Side-chain replacements in a minibinder against tRNA adenosine deaminase

The target was a tRNA adenosine deaminase from an unclassified Streptomyces, possibly one domain of it: MYFAALLTLTEDGWVASDTELDDVETLADLTDLARDASPDADTVLVFIEQEDAWFGIVRVEGEDDPRIYVSDGAAAARSSYGEILTRELLGDDPSDAPDLDALDLDGTEDGEPDDETEEDTETGAVPAAPLGDRRILDDLGLAEKELLDLDTDVLSEIAEALGAAEVLEAVR

The starting binder had 81 residues: SDASFFSFFYGVDSPLFRLFKKAVYKVLKLLKKKGLKKLLRALRRYARRAYYRYYYLGDEGYLKKAYKYFKKVYKKVKKLP

Here is the predicted structure of the unmutated complex.
């Protein structure tokens, strides 16, 4: 069981809505959902919370890369929506490197065999600790130290720090 | 921005990471100068993943592969008009 909300910073202040993630399978789906909520490329915060196990914030601003914070990487990695975030932050495999041929660059790679893919990488378990951008809300009024200290009633505390408490209360 | 991006690379100070950070900086600066926005975005994401895997998981192998990759990219992009 999860709860998800959108907080959009408009010229007139914060606007809040709850949302369903039923059709979200990728980070691109999640960012599209956020961008659909912001016709003028306003800042959109996607807040996701699951059964007091973890919360996540995805910050979407226009065409910029989304910024991501996850409160507990291990808990999130065991969740279908949390896995979307942890996979983006940590990747799956050496195949994560962008394909230079697909980007229409000089074709010099045919002349140079570069087989570095056989090197095995050892990885630790995903930590039961915060992952991602710890300053994701710093410029909006919630500093890194405050974000890391959030424990209970997380969305309410975030909304209060942002000046969005009344808007959020109307949705919940 | 590039300054905001590199602020994510805190709390790590190793010879390999310093080499990686320099390589990333050179590539991203060059991509920005040449206006290659799609590649710039993709490589920012890849660099961030390499940092997070190294910092949180100790994945030195991934970092080493990413460092070599960024060196290759620099050579290829530098030759573009």
């Amino acid at each position: 069981m999860y709860f998800a909300a959108l907080l959009t910073l408009t010229e007139d202040g914060w606007v809040a809505s709850d949302t369903e993630l039923d059709d979200v399978e990728t980070l691109a789906d999640l960012t599209d959902l956020a961008r659909d909520a912001s016709p003028d490329a306003d800042t959109v915060l996607v807040f996701i919370e699951q059964e007091d196990a973890w919360f996540g914030i995805v910050r979407v601003e226009g065409e910029d890369d989304p910024r991501i914070y996850v409160s507990d990487g291990a808990a999130a990695a065991r969740s279908s929506y949390g896995e979307i975030l942890t996979r983006e932050l940590l990747g799956d495999d050496p195949s994560d490197a962008p394909d230079l041929d697909a980007l229409d660059l000089d074709g010099t790679e045919d002349g140079e065999p570069d087989d570095e893919t056989e090197e095995d990488t050892e990885t630790g378990a995903v930590p039961a600790a915060p992952l991602g951008d710890r300053r994701i809300l710093d410029d909006l009024g919630l500093a890194e130290k405050e974000l890391l200290d959030l424990d209970t009633d997380v969305l309410s505390e975030i909304a209060e720090a942002l000046g969005a408490a009344e808007v959020l209360e109307a949705v919940r | 921005s590039d300054a905001s991006f590199f602020s994510f690379f805190y709390g790590v100070d190793s010879p390999l990471f310093r080499l990686f950070k320099k390589a990333v900086y050179k590539v991203l600066k060059l991509l920005k100068k040449k206006g290659l926005k799609k590649l710039l975005r993709a490589l920012r994401r890849y660099a961030r993943r390499a940092y997070y895997r190294y910092y949180y998981l100790g994945d030195e192998g991934y970092l080493k592969k990413a460092y070599k990759y960024f060196k290759k990219v620099y050579k290829k992009v530098k030759k573009l008009p």

The site was mostly loops and short helical stretches. It mixed acidic target residues, including Asp65, Glu88, Asp92 and Asp96, with nonpolar ones such as Leu90, Pro98, Leu100 and Pro127. The binder faced it mainly with its third and fourth helices.

All structures and binding outcomes here came from prediction, and none was measured. Each round began from the running best, and its replacements were dropped unless stated otherwise.

Round 1 combined R45F and Y56I in the binder's third helix. Arg45 had formed a salt bridge with target Glu88, while Tyr56 had rested on target Pro127 and Leu131 and hydrogen-bonded to the Pro130 backbone. Binding-wise, the variant was predicted to be impaired, and it could not be placed reliably. Lost charge pairing and a lost hydroxyl were both plausible causes.

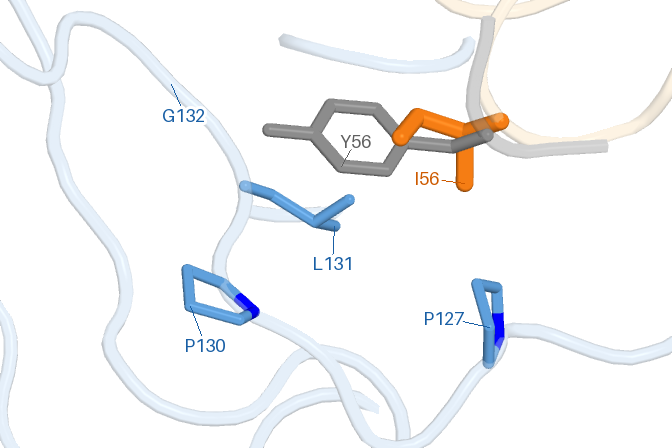
Y56I beside target Pro127, Pro130, Leu131 and Gly132, with the old side chain gray, the new one orange and target residues blue. Dashes in these pictures mark polar contacts in a single prediction; only those that persist from model to model count as bonds in the text.

Round 2 made Y62K in the fourth helix, where the tyrosine had hydrogen-bonded to target Asp96. The variant's predicted grip tightened greatly, and it became the running best. Lys62 lay against target Asp92 and formed a salt bridge with it, while binder Arg45 gained one to Asp96. Lysine's slim, flexible chain and charged tip probably suited this acidic loop.

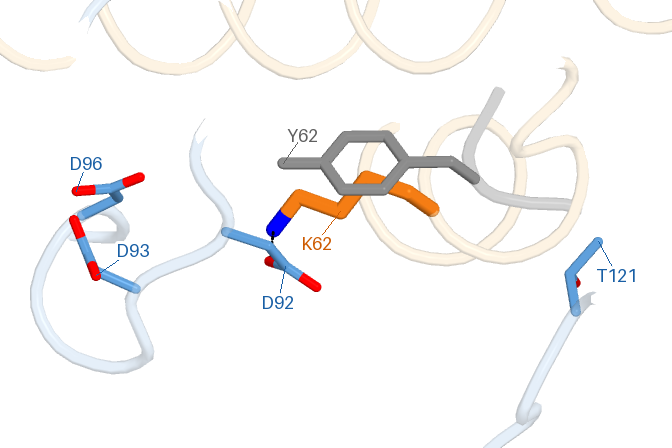
Y62K with target Asp92, Asp93, Asp96 and Thr121.

Round 3 paired L43F and L57F in the third helix. Leu43 had touched target Pro98, and Leu57 had met target Leu90, Thr123 and Val126, with a backbone hydrogen bond to Gly124. Against the running best, the pair likely lost heavily on predicted binding. Phe43 reached target Pro98 and Leu100, and Phe57 touched Leu90, Gly124 and Pro127 without that hydrogen bond. Either ring might have disturbed the fit.

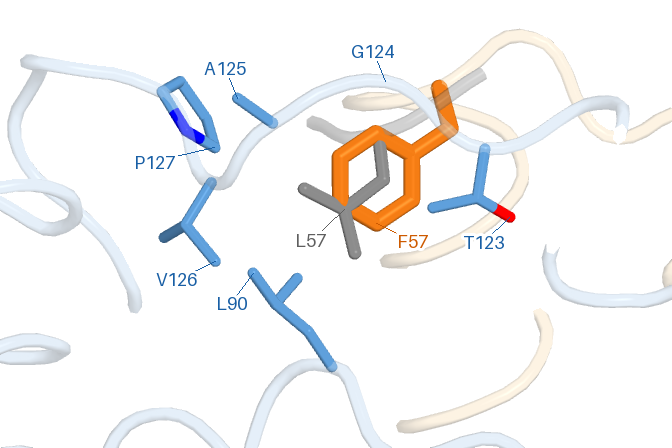
L57F with target Leu90 and the stretch from Thr123 to Pro127.

Round 4 introduced Y10L in a binder loop and R49M in the third helix. Tyr10 had leaned on target Arg134. Arg49 had paired with target Asp93 and Asp96 and hydrogen-bonded to the backbone of Arg87 and Glu88. Predicted binding was badly impaired. Leu10 only grazed Arg134, and Met49 merely rested on target Leu90 and Gly91. Methionine could not reproduce arginine's polar network, though the smaller residue at 10 may also have mattered.

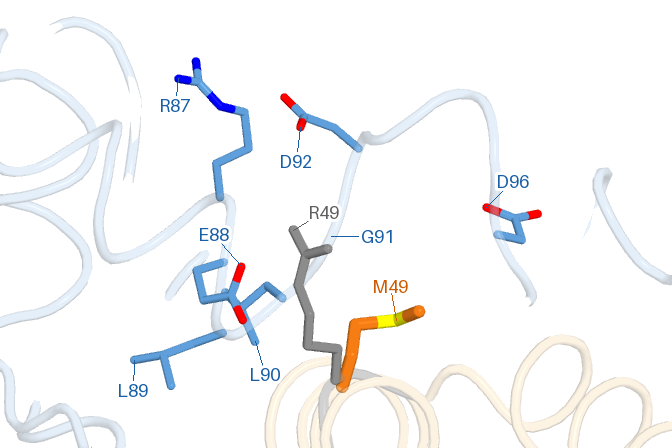
R49M with target Arg87 through Asp92, and Asp96.

Round 5 tried K62R and K64L in the fourth helix. Lys62 had packed and paired with target Asp92, whereas Lys64 had no lasting target contact. The modelled grip loosened sharply. Arg62 kept the salt bridge but not the packing, and Leu64 made no steady contact. Charge alone may have been insufficient at 62, although K64L could have acted indirectly.

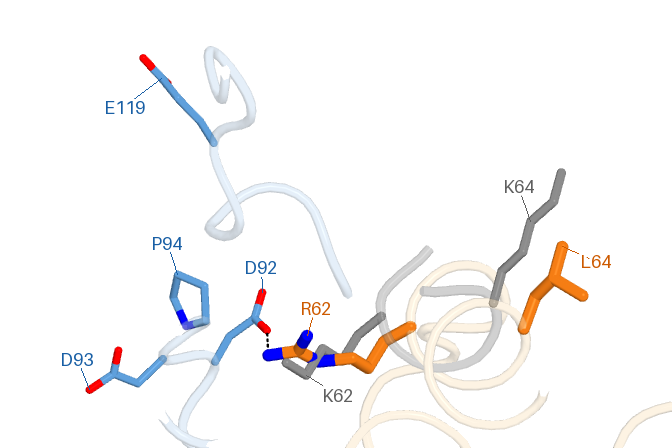
K62R and K64L with target Asp92, Asp93, Pro94 and Glu119.

Round 6 reversed charges with R49E and K76E. Arg49 had been linked to target Arg87, Glu88, Asp93 and Asp96, and Lys76, in the fourth helix, had lain on target Leu100 and Leu103. Against the running best, the variant was predicted to bind far less well. No dependable pose emerged, perhaps because the acidic surface repelled the new carboxylates.

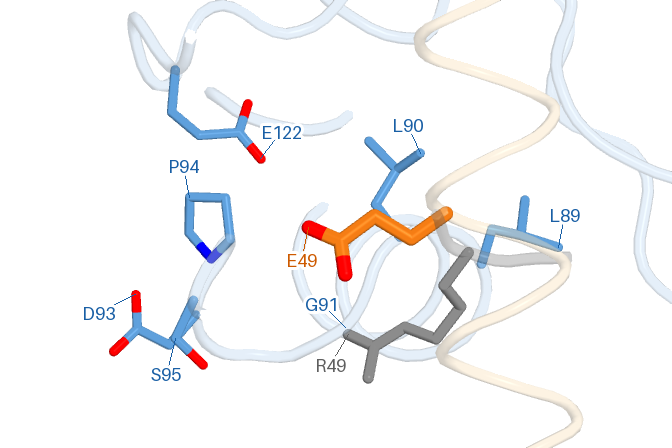
R49E with target Leu89, Leu90, Gly91, Asp93, Pro94, Ser95 and Glu122.

Round 7 brought L19A in the second helix and G58Y in the loop after the third. Leu19 had no steady target contact, and Gly58 had only brushed target Thr121 and Glu122. Binding-wise, the prediction was much poorer, with the placement uncertain. The turn may have needed glycine's flexibility, or the fold may have needed leucine's bulk.

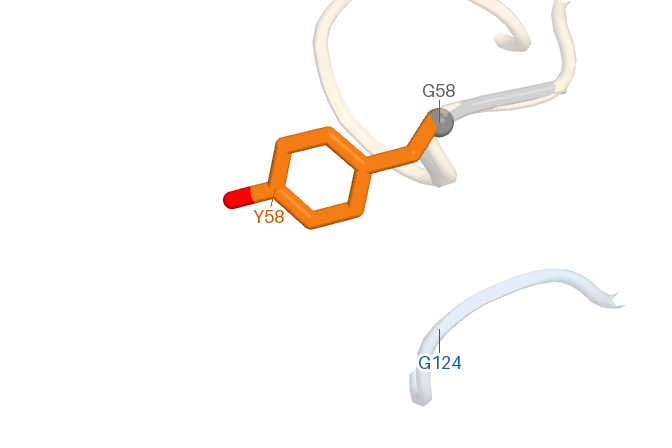
G58Y near target Gly124, with the variant laid onto the earlier design's pose.

Round 8 made A3S in the first helix and V12E in a loop. Neither old residue had consistently touched the target. The predicted grip tightened, and both replacements entered the running best. The new residues also made no steady contact, but binder Ser7 gained a hydrogen bond to target Asp133, and binder Tyr10 one to the target's Gly132 backbone. Any benefit was presumably indirect and could not be assigned to either replacement.

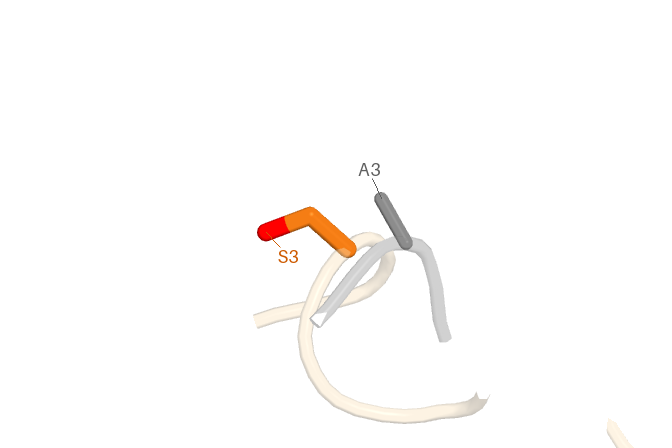
A3S with the old binder laid onto the new pose and no target residue close enough to draw.

Round 9 tested Y69E in the fourth helix. Tyr69 had covered target Ala97, Pro98 and Leu100 and hydrogen-bonded to the Pro98 backbone. Against the running best, Y69E likely lost on predicted binding. Glu69 gave up those contacts and sat near the like charge of target Asp114. This nonpolar patch seemed better served by an aromatic ring.

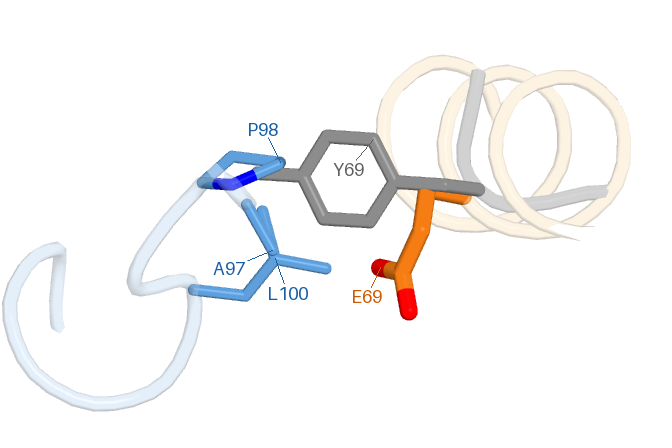
Y69E with target Ala97, Pro98 and Leu100.

Round 10 took L43F alone, replacing the leucine that touched target Pro98. Binding-wise, the variant was predicted to be impaired. Phe43 again reached target Pro98 and Leu100, but binder Leu39 lost Pro98 and binder Arg49 stopped packing on target Asp96. The larger ring probably unsettled its neighbors, and may have contributed to the loss in round 3.

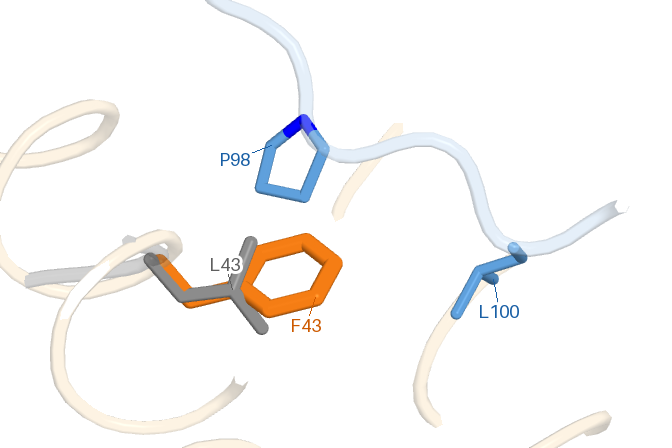
L43F with target Pro98 and Leu100.

Round 11 joined L28I in the second helix with L57F. Leu28 had no lasting target contact, while Leu57 had touched target Leu90 and shared a backbone hydrogen bond with Gly124. The modelled grip tightened, and both replacements were carried forward. Ile28 made no steady contact, and Phe57 lay on target Leu90, Thr123 and Gly124. Binder Arg44 also gained a salt bridge to target Asp65. The ring at 57 seemed acceptable without Phe43, but its effect was not separated from that of L28I.

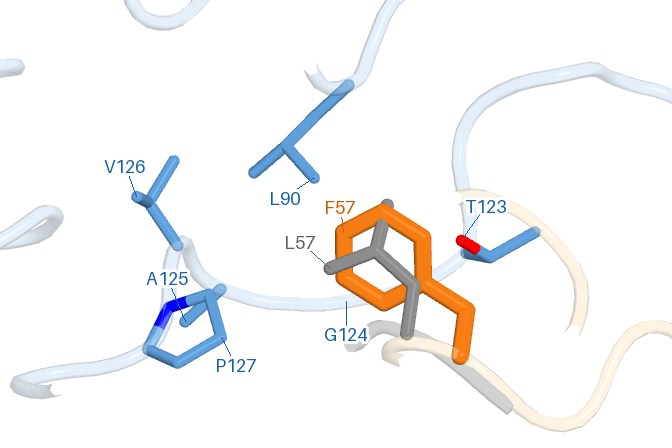
L57F with target Leu90, Thr123, Gly124, Ala125, Val126 and Pro127.

Round 12 combined Y10W with R53S in the third helix. Tyr10 had met target Arg134 and hydrogen-bonded to the Gly132 backbone. Arg53 had touched target Asp92 and hydrogen-bonded to Thr123 and the backbone of Leu90 and Thr121. Against the running best, the pair was predicted to lose by a wide margin. The pose shifted, Trp10 kept only the Arg134 contact, and Ser53 held nothing steadily. Serine was probably too short to span these segments, and tryptophan lacked tyrosine's hydroxyl.

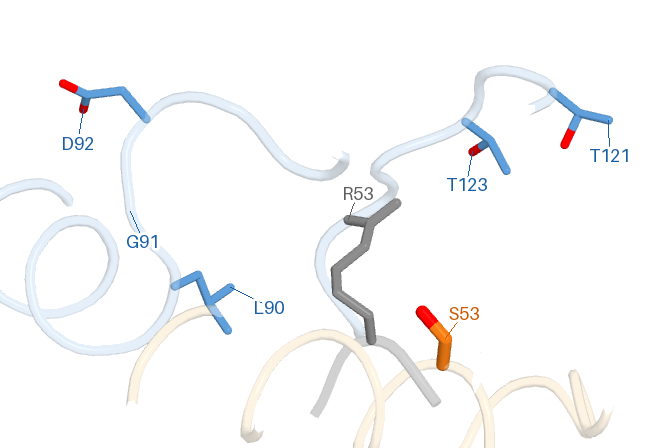
R53S with target Leu90, Gly91, Asp92, Thr121 and Thr123.

Round 13 made K62L, replacing the lysine paired with target Asp92. Binding-wise, the variant was severely impaired in the prediction, and no trustworthy pose was found. Leucine offered a hydrocarbon surface without a charge, suggesting that packing alone could not satisfy this position.

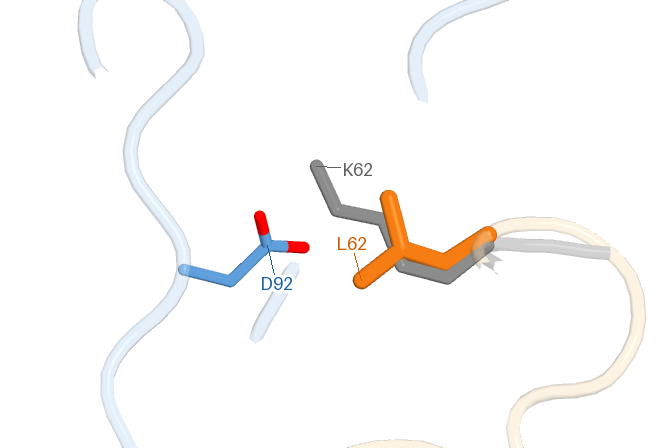
K62L near target Asp92, with the variant laid onto the earlier design's pose.

Round 14 introduced R41E and R48Y in the third helix. Arg41 had touched target Glu63 and Asp64, hydrogen-bonding to the Glu63 backbone, and Arg48 had formed salt bridges with target Asp65 and Glu88. The predicted grip loosened greatly, leaving the binder's position unresolved. Both replacements removed positive charge facing acids, and Glu41 probably added repulsion.

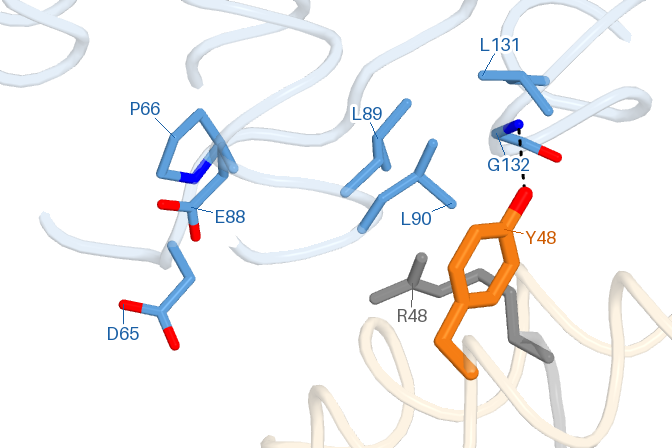
R48Y with target Asp65, Pro66, Glu88, Leu89, Leu90, Leu131 and Gly132.

Round 15 paired Y55Q in the third helix with K76N. Tyr55 had just skimmed target Arg134, while Lys76 had lain on target Leu100 and paired with Asp104. Against the running best, the variant likely lost a great deal of predicted affinity. Gln55 made no lasting contact, and Asn76 touched target Leu105 instead. Asparagine lacked lysine's reach and charge, a plausible cause that was not isolated.

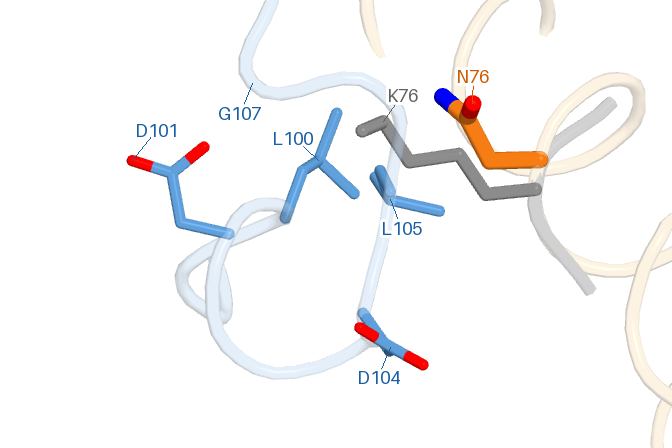
K76N with target Leu100, Asp101, Asp104, Leu105 and Gly107.

Round 16 tested S3W, where the serine had only grazed target Arg135. Binding-wise, the variant was predicted to be essentially unchanged, so Ser3 stayed. Trp3 rested on target Arg67, while binder Arg49 lost its packing on target Glu88. This peripheral position apparently tolerated bulk without profiting from it.

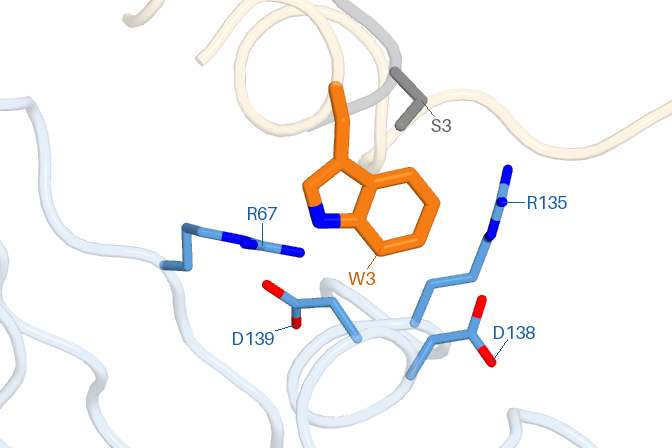
S3W with target Arg67, Arg135, Asp138 and Asp139.

Round 17 made A42L in the third helix and V73N in the fourth. Ala42 had lightly touched target Asp96 and Pro98, and Val73 had sat against target Leu100. The computed grip loosened markedly. Leu42 barely met Asp96, Asn73 still touched Leu100, and binder Leu39 lost target Pro98. Crowding at 42 or a polar amide against leucine could have been responsible.

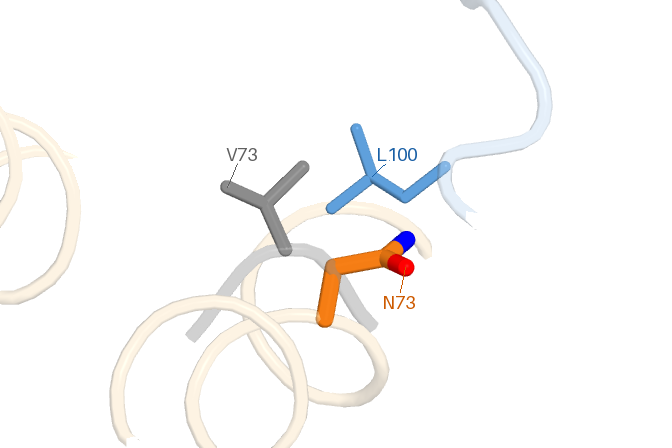
V73N with target Leu100.

Round 18 combined R49Y and Y55N. Arg49 had paired with target Glu88 and Asp96 and hydrogen-bonded to the backbone of Arg87 and Glu88, while Tyr55 had brushed target Arg134. Against the running best, the pair was predicted to bind far more weakly, and its pose was unreliable. Losing the arginine network was a likely cause, though the other variant lacking Tyr55 had also fared badly.

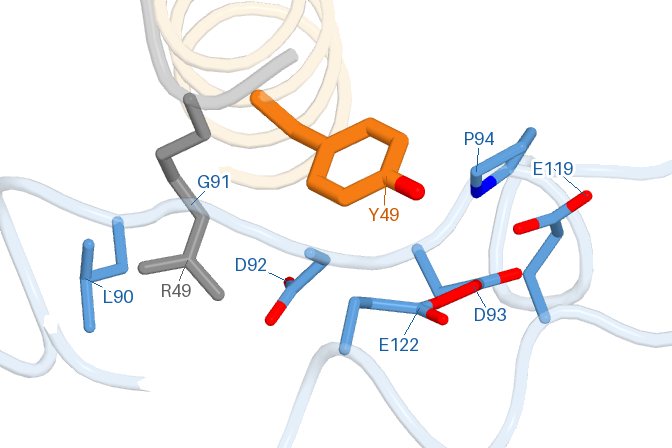
R49Y with target Leu90 through Pro94, Glu119 and Glu122.

The best design overall came from round 11 and carried A3S, V12E, L28I, L57F and Y62K. It was predicted to bind far better than the start, with a confidently modelled interface: SDSSFFSFFYGEDSPLFRLFKKAVYKVIKLLKKKGLKKLLRALRRYARRAYYRYYYFGDEGKLKKAYKYFKKVYKKVKKLP

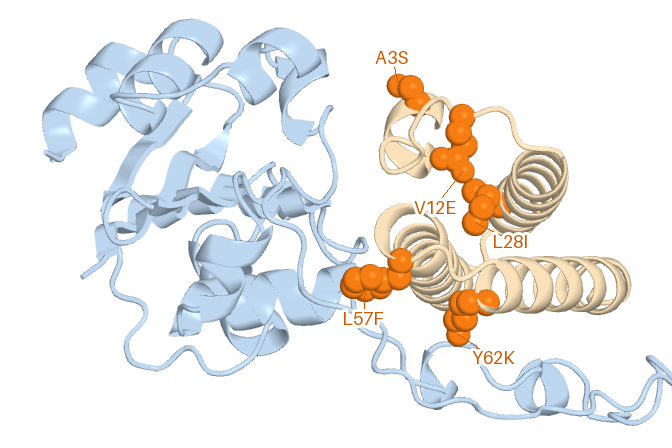
The whole final complex, with the target pale blue, the binder pale orange and side chains that differ from the start as orange spheres.

The predictions favored long, positively charged binder side chains facing the target's acids. The clearest case was Lys62 against target Asp92, where tyrosine and leucine did much worse and arginine did not succeed alongside K64L. Binder arginines at 41, 45, 48, 49 and 53 engaged the target's acidic loop at Glu63 to Asp65 and its stretch from Arg87 to Asp96, while Lys76 paired with target Asp104. The support for these came only from combined replacements.

The predictions also favored well-fitted nonpolar surfaces: binder Leu43, Tyr69 and Val73 over target Pro98 and Leu100, and binder Tyr56 and Phe57 around target Leu90. Binder tyrosines at 10, 56 and 69 combined packing with hydrogen bonds to the target backbone. The changes to avoid, on this computed evidence, were acids facing the site, shorter or neutral substitutes for its basic partners, and extra bulk at binder position 43, even when that bulk added a contact.